Substitutions in a minibinder against an arsenical resistance operon repressor

The target is the arsenical resistance operon repressor from Alcaligenaceae.

Target sequence: MEKKEAVTKFDALASELRLDIVKLLVQFGEDGLVAGEMSSQLDIPPTNLSFHLKTLTHAGLVYVEQEGRYQRYRANTSALMGLVEYLMEKCCDKQTKAKTGLC

Starting binder sequence: SAARRRARARRLLRRARRLRRLVRRALRRGQSRRMTRALRVMLHLLNLMIANLRHRYPDVDDGGDEAEDDADEEFNEAAFFNTAIDYIVFAAQ

Co-folded model of the target and the binder:
């Protein structure tokens, strides 16, 4: 994972609501949730949710499938693992410093 | 399909083993108290994930670097990825 890609993903996660969205989708695993179900469970307006889902989708933290006229969203667990790996590799790099809280 | 599930399991197993090595290395080097606690939780969940994947998909890539124990605990994928998200948020501060 390149630094630019990682920064885009970190920026997308810098929101309490977007964190809640990703955690909710993680709970539902491979089944995911239709956007209307997410709006209901998070108790937020559909237009607000749609805006945040767009940000998360663009960052590659969630993905969407068309189910007829509904859109079903799922957490991109591979991307989440990739972010953890990115952080762990940068902290534990043999080239330098270590004395941050990360490593 | 069964082929898709096996391919996903293979990819996840490789990534989980890599991450486990990184976590173990970080713990050996020493961390803050809060980071050590987070990494120990992640290590536990990684051990469970690896054991579960190997049990459920014994025919996938067996490039493991050591024996695992028989974890009787049921692996919860949501618990792992919630922990992963919390780590990401904490580490990015």
């Amino acid at each position: 994972m390149e630094k630019k890609e990682a920064v885009t993903k970190f920026d997308a996660l810098a929101s309490e609501l977007r964190l809640d969205i990703v955690k909710l989708l993680v709970q539902f695993g491979e089944d995911g949730l239709v956007a209307g179900e997410m709006s209901s469970q998070l108790d937020i307006p559909p237009t607000n949710l749609s805006f945040h889902l767009k940000t998360l989708t663009h960052a590659g933290l969630v993905y969407v499938e068309q189910e007829g006229r509904y859109q079903r969203y799922r957490a991109n667990t591979s991307a989440l693992m990739g972010l953890v790996e990115y952080l762990m590799e940068k902290c534990c790099d043999k080239q330098t410093k270590a004395k941050t809280g990360l490593c | 399909s069964a082929a898709r599930r096996r391919a996903r399991a293979r990819r996840l197993l490789r990534r989980a083993r890599r991450l486990r090595r990184l976590v173990r290395r970080a713990l050996r080097r020493g961390q803050s108290r809060r980071m050590t606690r987070a990494l120990r939780v992640m290590l536990h969940l990684l051990n469970l994930m690896i054991a579960n994947l190997r049990h459920r998909y014994p025919d996938v890539d067996d490039g493991g670097d050591e024996a695992e124990d028989d974890a009787d605990e049921e692996f919860n994928e949501a618990a792992f990825f919630n922990t992963a998200i919390d780590y990401i948020v904490f580490a990015a501060q």

None of these binders has been made or assayed, and every structure and binding effect described is a computed prediction.

Mutant 1. R15N+V23I+A26V+D86H is applied to the starting binder. R15 hydrogen-bonds to target S78, rests on M81 and pairs with E85, while binder D86 forms a salt bridge with target K23. V23 and A26 only graze the target near M88. Predicted binding is far weaker, and the start remains the working design. The mutant cannot be placed reliably on the target. Lost charge pairing may contribute, but no single substitution can be blamed.

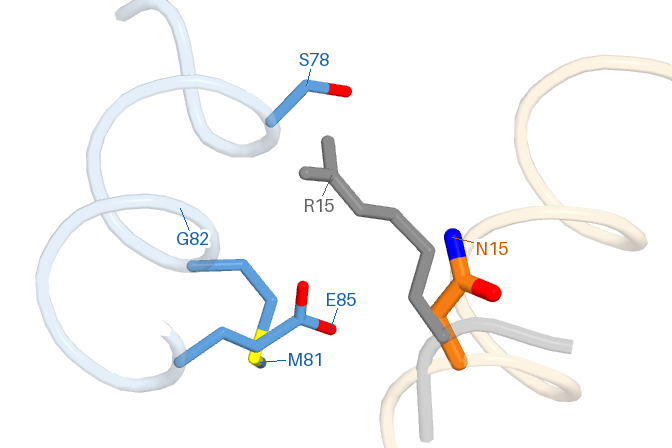
R15N beside target S78, M81, G82 and E85, with the old side chain gray, the new one orange and target residues blue. Only one of the repeated predictions is pictured each time, with dashes for its possible hydrogen bonds; the text counts only contacts that most of the models share.

Mutant 2. V41R changes a helix 2 valine that has no consistent contact with the target. The substitution is predicted to be harmless, and it is not kept. R41 makes no lasting contact either, which may explain why the charge is tolerated in this pose. Elsewhere, binder L19 gains target E85 and binder L12 loses target M81.

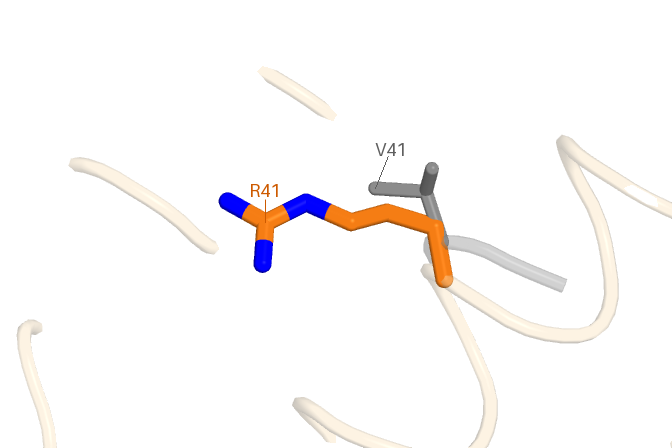
V41R, with no target residue near enough to draw.

Mutant 3. R18D+L19P alters helix 1, where R18 forms a salt bridge with target E89 and L19 lies against target V84. The mutant ranks far lower and is dropped. No dependable complex emerges. Aspartate could repel E89 and proline could break the helix, although the two effects are not separated.

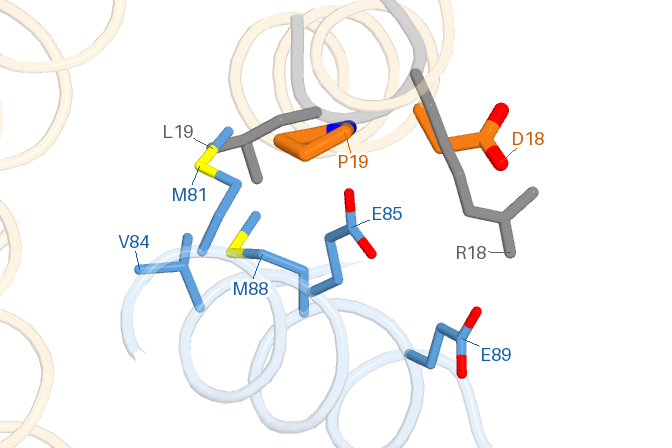
R18D+L19P with target M81, V84, E85, M88 and E89.

Mutant 4. R15N+A16V replaces the arginine that meets target S78, M81 and E85, along with an alanine that brushes M81. The modelled interaction gets stronger, and this becomes the working design. Neither new residue holds a contact, and the binder shifts. In helix 1, L12, R18 and L19 let go of target M81, E89 and V84, while in helix 2, L48, M49 and N52 settle on target M88, V84 and C91. The gain plausibly comes from helix 2 covering this nonpolar surface. R15N is evidently tolerable here, though its share of the benefit is unknown.

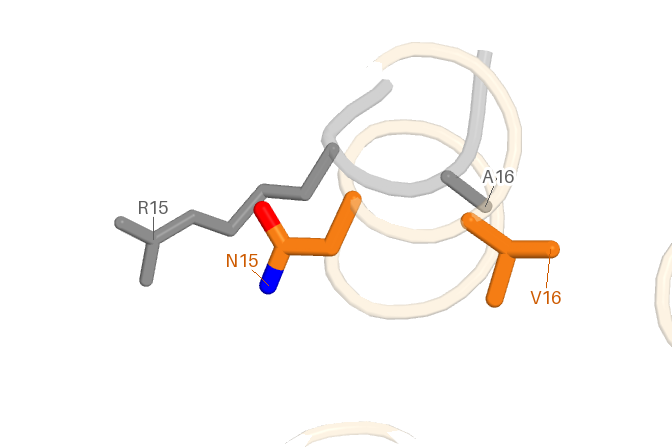
R15N+A16V, with the old binder laid onto the new pose and no target residue close enough to draw.

Mutant 5. I88W enlarges a helix 3 residue nestled among target F10, L83, V84 and L87. This is expected to be a much weaker binder, and I88 stays. The mutant has no reliable pose, probably because the indole ring is too large for a hydrophobic pocket that accommodates isoleucine.

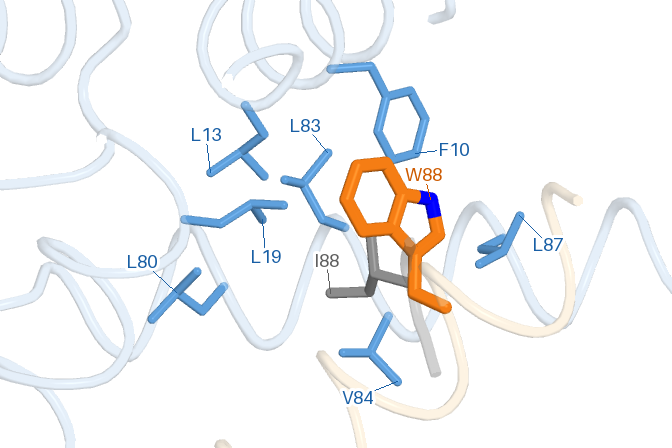
I88W among target F10, L13, L19, L80, L83, V84 and L87.

Mutant 6. L48I+R56V+I85Y+Y87W spans two helices. In helix 2, L48 rests on target M88 and R56 skims target C91. In helix 3, I85 meets target K23 and L80, and Y87 meets target L87 and M88. Predicted binding is much weaker, so the set is discarded. The binder's placement becomes uncertain. Larger rings at 85 and 87 might crowd the interface, but the helix 2 changes could also matter.

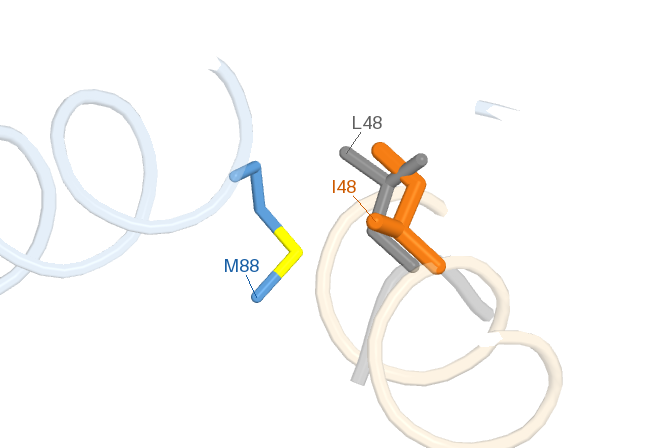
L48I beside target M88, with the mutant laid onto the earlier design's pose.

Mutant 7. L48F+M49Y puts aromatic rings in place of the helix 2 residues touching target M88 and V84. The pair is predicted to be very harmful and is not retained. The pose moves, leaving F48 on target C92 and Y49 on target M88 and C91. Binder N52 loses target C91, while Y87 gains target V84. The added bulk seems to push helix 2 into a less favorable position.

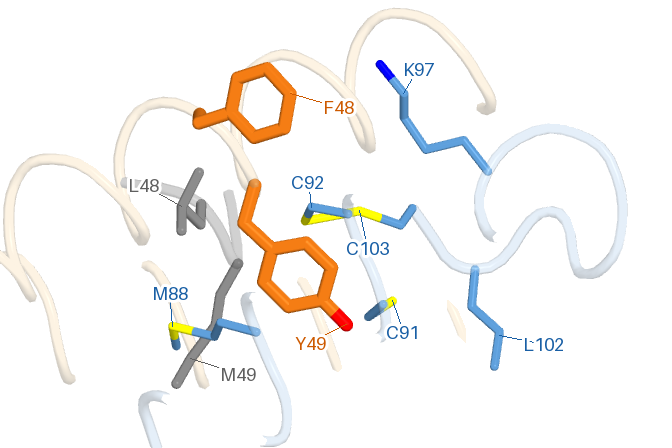
L48F+M49Y with target M88, C91, C92, K97, L102 and C103, the old binder laid onto the new pose.

Mutant 8. N52H changes the helix 2 asparagine that lies against target C91. The mutant ranks about level with the working design, which stays as it is. H52 keeps C91 and reaches target M88, and binder Y87 and I88 pick up target V84 and L80, respectively. These added contacts bring no clear predicted benefit.

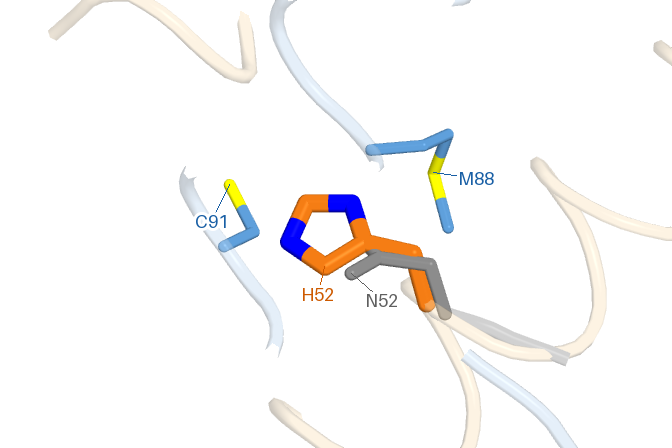
N52H with target M88 and C91.

Mutant 9. L45S+A78D+N82Q+A92P alters L45, which sits on target M81 and E85, together with part of helix 3. There, A78 touches target V26 and Q27, N82 touches target K23, and A92 touches target F10. The modelled interaction gets far weaker, and nothing carries forward. No trustworthy pose is found. Serine and aspartate may suit their partly nonpolar surroundings poorly, and proline may distort the end of helix 3.

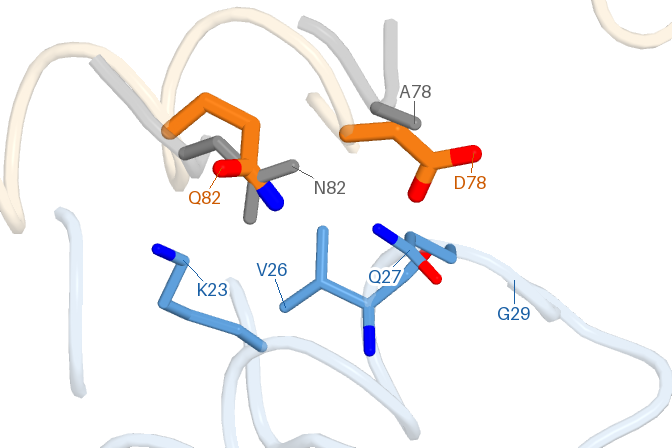
A78D+N82Q with target K23, V26, Q27 and G29.

Mutant 10. L48A+N52H+A78P+N82Q changes L48 and N52, on target M88 and C91, plus A78, on target V26 and Q27, and N82, on target K23. Predicted binding is stronger, and all four substitutions enter the working design. A48 and P78 keep the earlier partners, and H52 adds target M88. Q82 hydrogen-bonds to the backbone of target K23 and leans on V26. Binder I85, Y87 and I88 gain target V22, V84 and L80, respectively. Glutamine's longer reach and a closer fit of helix 3 may help, but only N52H has been tried alone, with no clear effect.

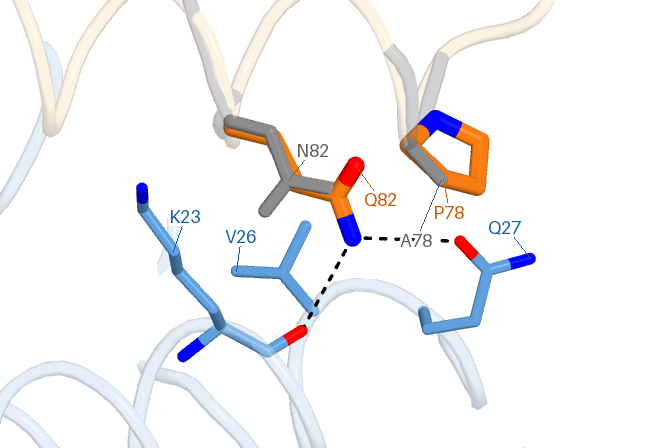
A78P+N82Q with target K23, V26 and Q27.

Mutant 11. V41R is tried on the current working design, where V41 lightly touches target M81. The mutant ranks lower, so valine stays. R41 finds no stable partner, and the pose shifts. Unlike in mutant 2, position 41 now borders the interface, where a long charged side chain is presumably harder to accommodate.

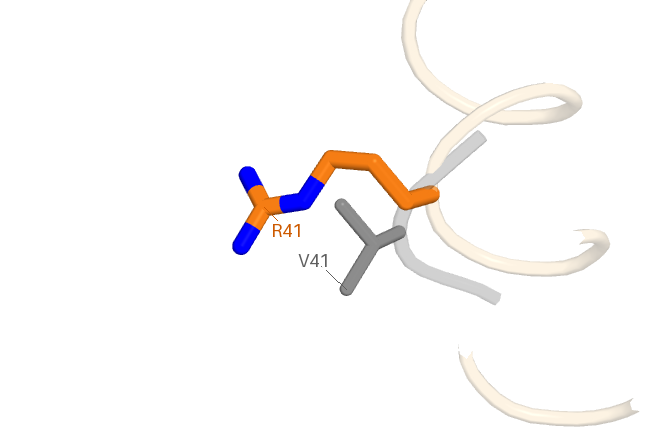
V41R, with the old binder laid onto the new pose and no target residue within drawing range.

Mutant 12. L45W+I88F replaces the leucine on target M81 and the isoleucine enclosed by target F10, L80, L83, V84 and L87. The result is expected to be a far weaker binder and is set aside. It has no well-defined position on the target. Overfilling the pocket around binder position 88 would agree with mutant 5, although W45 could clash as well.

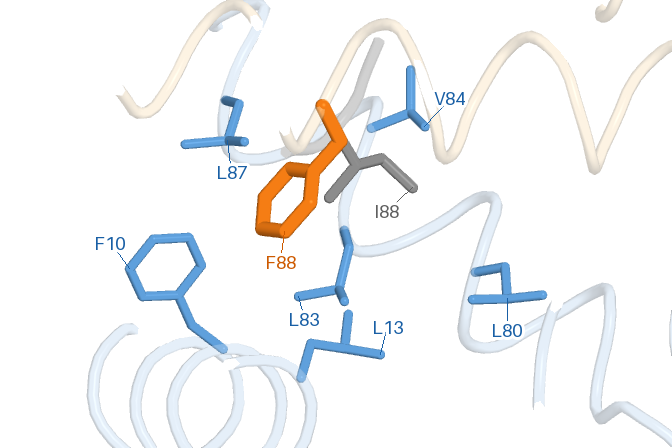
I88F among target F10, L13, L80, L83, V84 and L87.

Mutant 13. A92K changes the alanine near the end of helix 3 that touches target F10. The substitution is predicted to be harmful and is rejected. K92 still meets F10, but binder A91 loses target L87, while A51 gains target C103. A charged group may be a poor match for this hydrophobic patch.

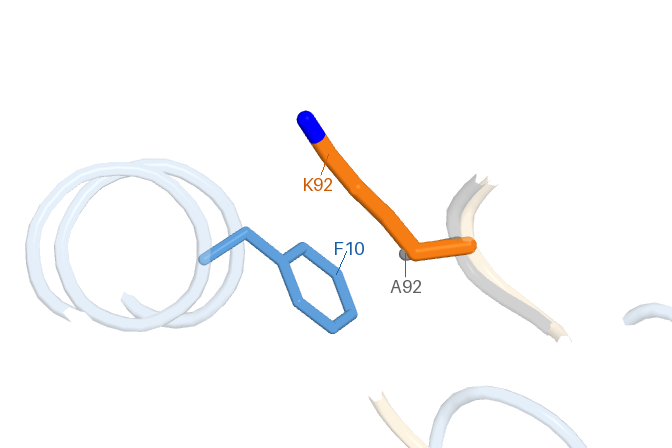
A92K beside target F10.

Mutant 14. V41T+A48S+P78L+A91G involves V41, at the edge of target M81, and A48, against target M88. P78 covers target V26 and Q27, and A91 meets target L87. The mutant ranks much lower, leaving the working design unchanged. Its pose is too uncertain to show contacts. Hydroxyl groups near the methionines and a helix-loosening glycine are possible causes, and P78L cannot be excluded.

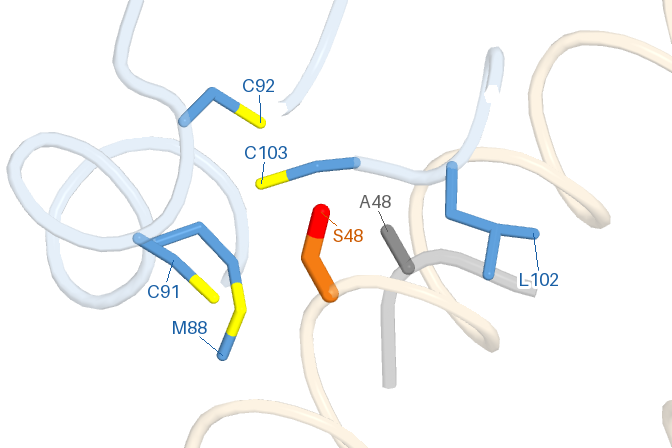
A48S with target M88, C91, C92, L102 and C103.

Mutant 15. N47G+A48I+F81M+A91D replaces N47, A48 and A91, which touch target L102, M88 and L87, respectively. It also removes the F81 ring from between target V26, T77, L80 and M81. Predicted binding is far weaker, and the set is dropped. No convincing complex forms in the model. Among the possible costs are an aspartate facing target L87, a more flexible helix 2 and the missing ring.

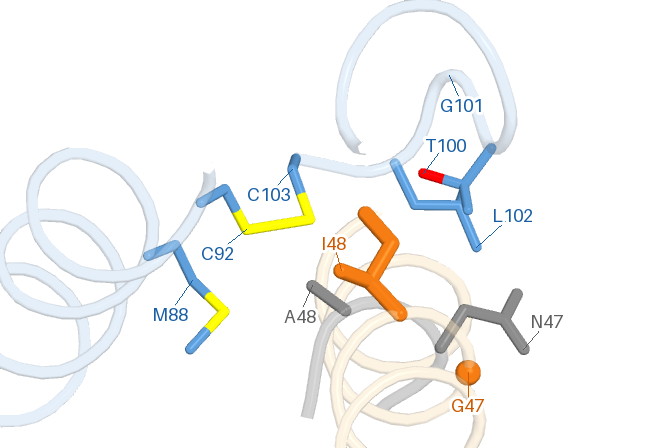
N47G+A48I with target M88, C92, T100, G101, L102 and C103, the mutant laid onto the earlier design's pose.

Mutant 16. V41I+A48L+F81M+Q82Y changes V41 and A48, beside target M81 and M88, and F81, on target V26, T77, L80 and M81. Q82 bonds to the target K23 backbone and touches V26. The modelled interaction gets much weaker, and the mutant is not kept. I41 has no lasting contact, L48 stays on target M88, and the new methionine misses target M81. Y82 retains the hydrogen bond and lies across target K23, V26 and Q27, while binder P78 loses V26 and Q27 and I85 loses target V22. Tyrosine may displace P78 and methionine may underfill the phenylalanine site, but neither effect is isolated.

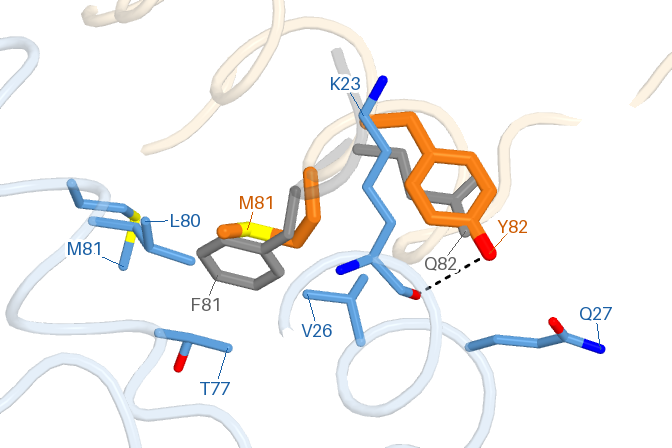
F81M+Q82Y with target K23, V26, Q27, T77, L80 and M81.

Mutant 17. A92I puts a branched side chain in place of the alanine against target F10. The substitution is predicted to be helpful and joins the working design. I92 keeps F10, while binder I88 loses target L80, so the contacts alone do not explain the gain. Given the result with lysine, a likely reason is that isoleucine offers the ring more nonpolar surface without a charge.

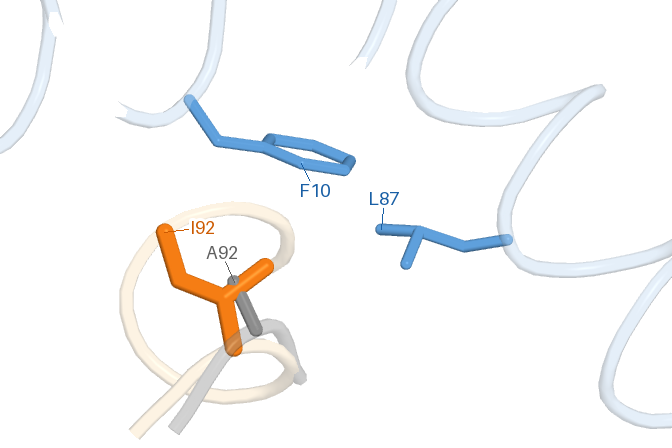
A92I with target F10 and L87.

Mutant 18. A38L enlarges a helix 2 alanine with no regular target partner. Predicted binding is essentially unchanged, and A38 is retained. Binder A51 gains target C103, but L38 itself makes no steady contact, which probably explains the indifference.

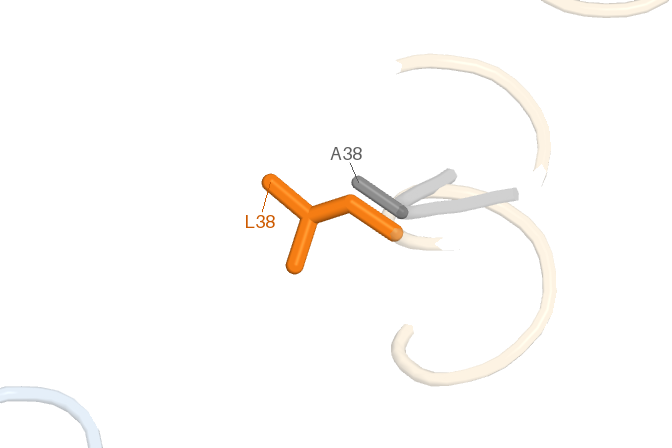
A38L, with no target residue near enough to show.

The best design overall is mutant 17, which carries R15N+A16V+L48A+N52H+A78P+N82Q+A92I. It ranks far higher than the start, and its interface is predicted with confidence.

Final binder sequence: SAARRRARARRLLRNVRRLRRLVRRALRRGQSRRMTRALRVMLHLLNAMIAHLRHRYPDVDDGGDEAEDDADEEFNEPAFFQTAIDYIVFAIQ

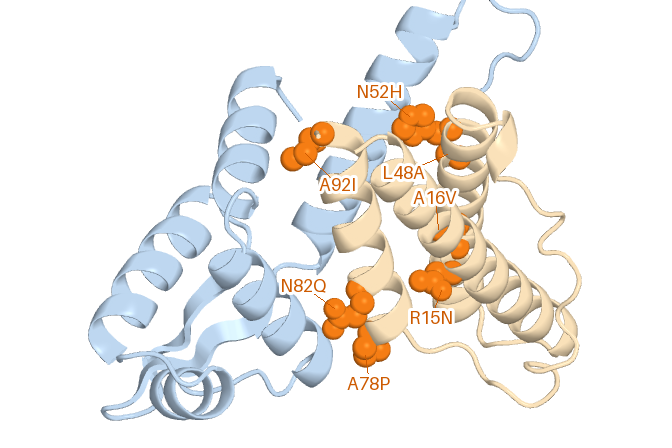
The whole final complex, with the target pale blue, the binder pale orange and side chains that differ from the start as orange spheres.

The predictions favor a mostly hydrophobic face built from binder helices 2 and 3. On helix 3, aromatic F81 sits among target V26, T77, L80 and M81, and aliphatic I88 fits between target F10, L83, V84 and L87. I85, Y87, V89 and A91 extend this surface, and position 92 does better against target F10 with isoleucine than with alanine or lysine. At the rim, P78 rests on target V26, while Q82 and D86 engage the backbone and charge of target K23. On helix 2, V41, H44, L45, A48 and M49 cover target M81, V84 and M88, with H52 on target C91 and H55 hydrogen-bonded to target Q95.

The clearest things to avoid, predicted from single substitutions, are tryptophan at binder position 88, lysine at 92, and arginine at 41 once that position borders the target. Combined substitutions argue more tentatively against aromatic bulk at 48 and 49, replacing L45 or F81, and putting polar or charged groups on the hydrophobic face.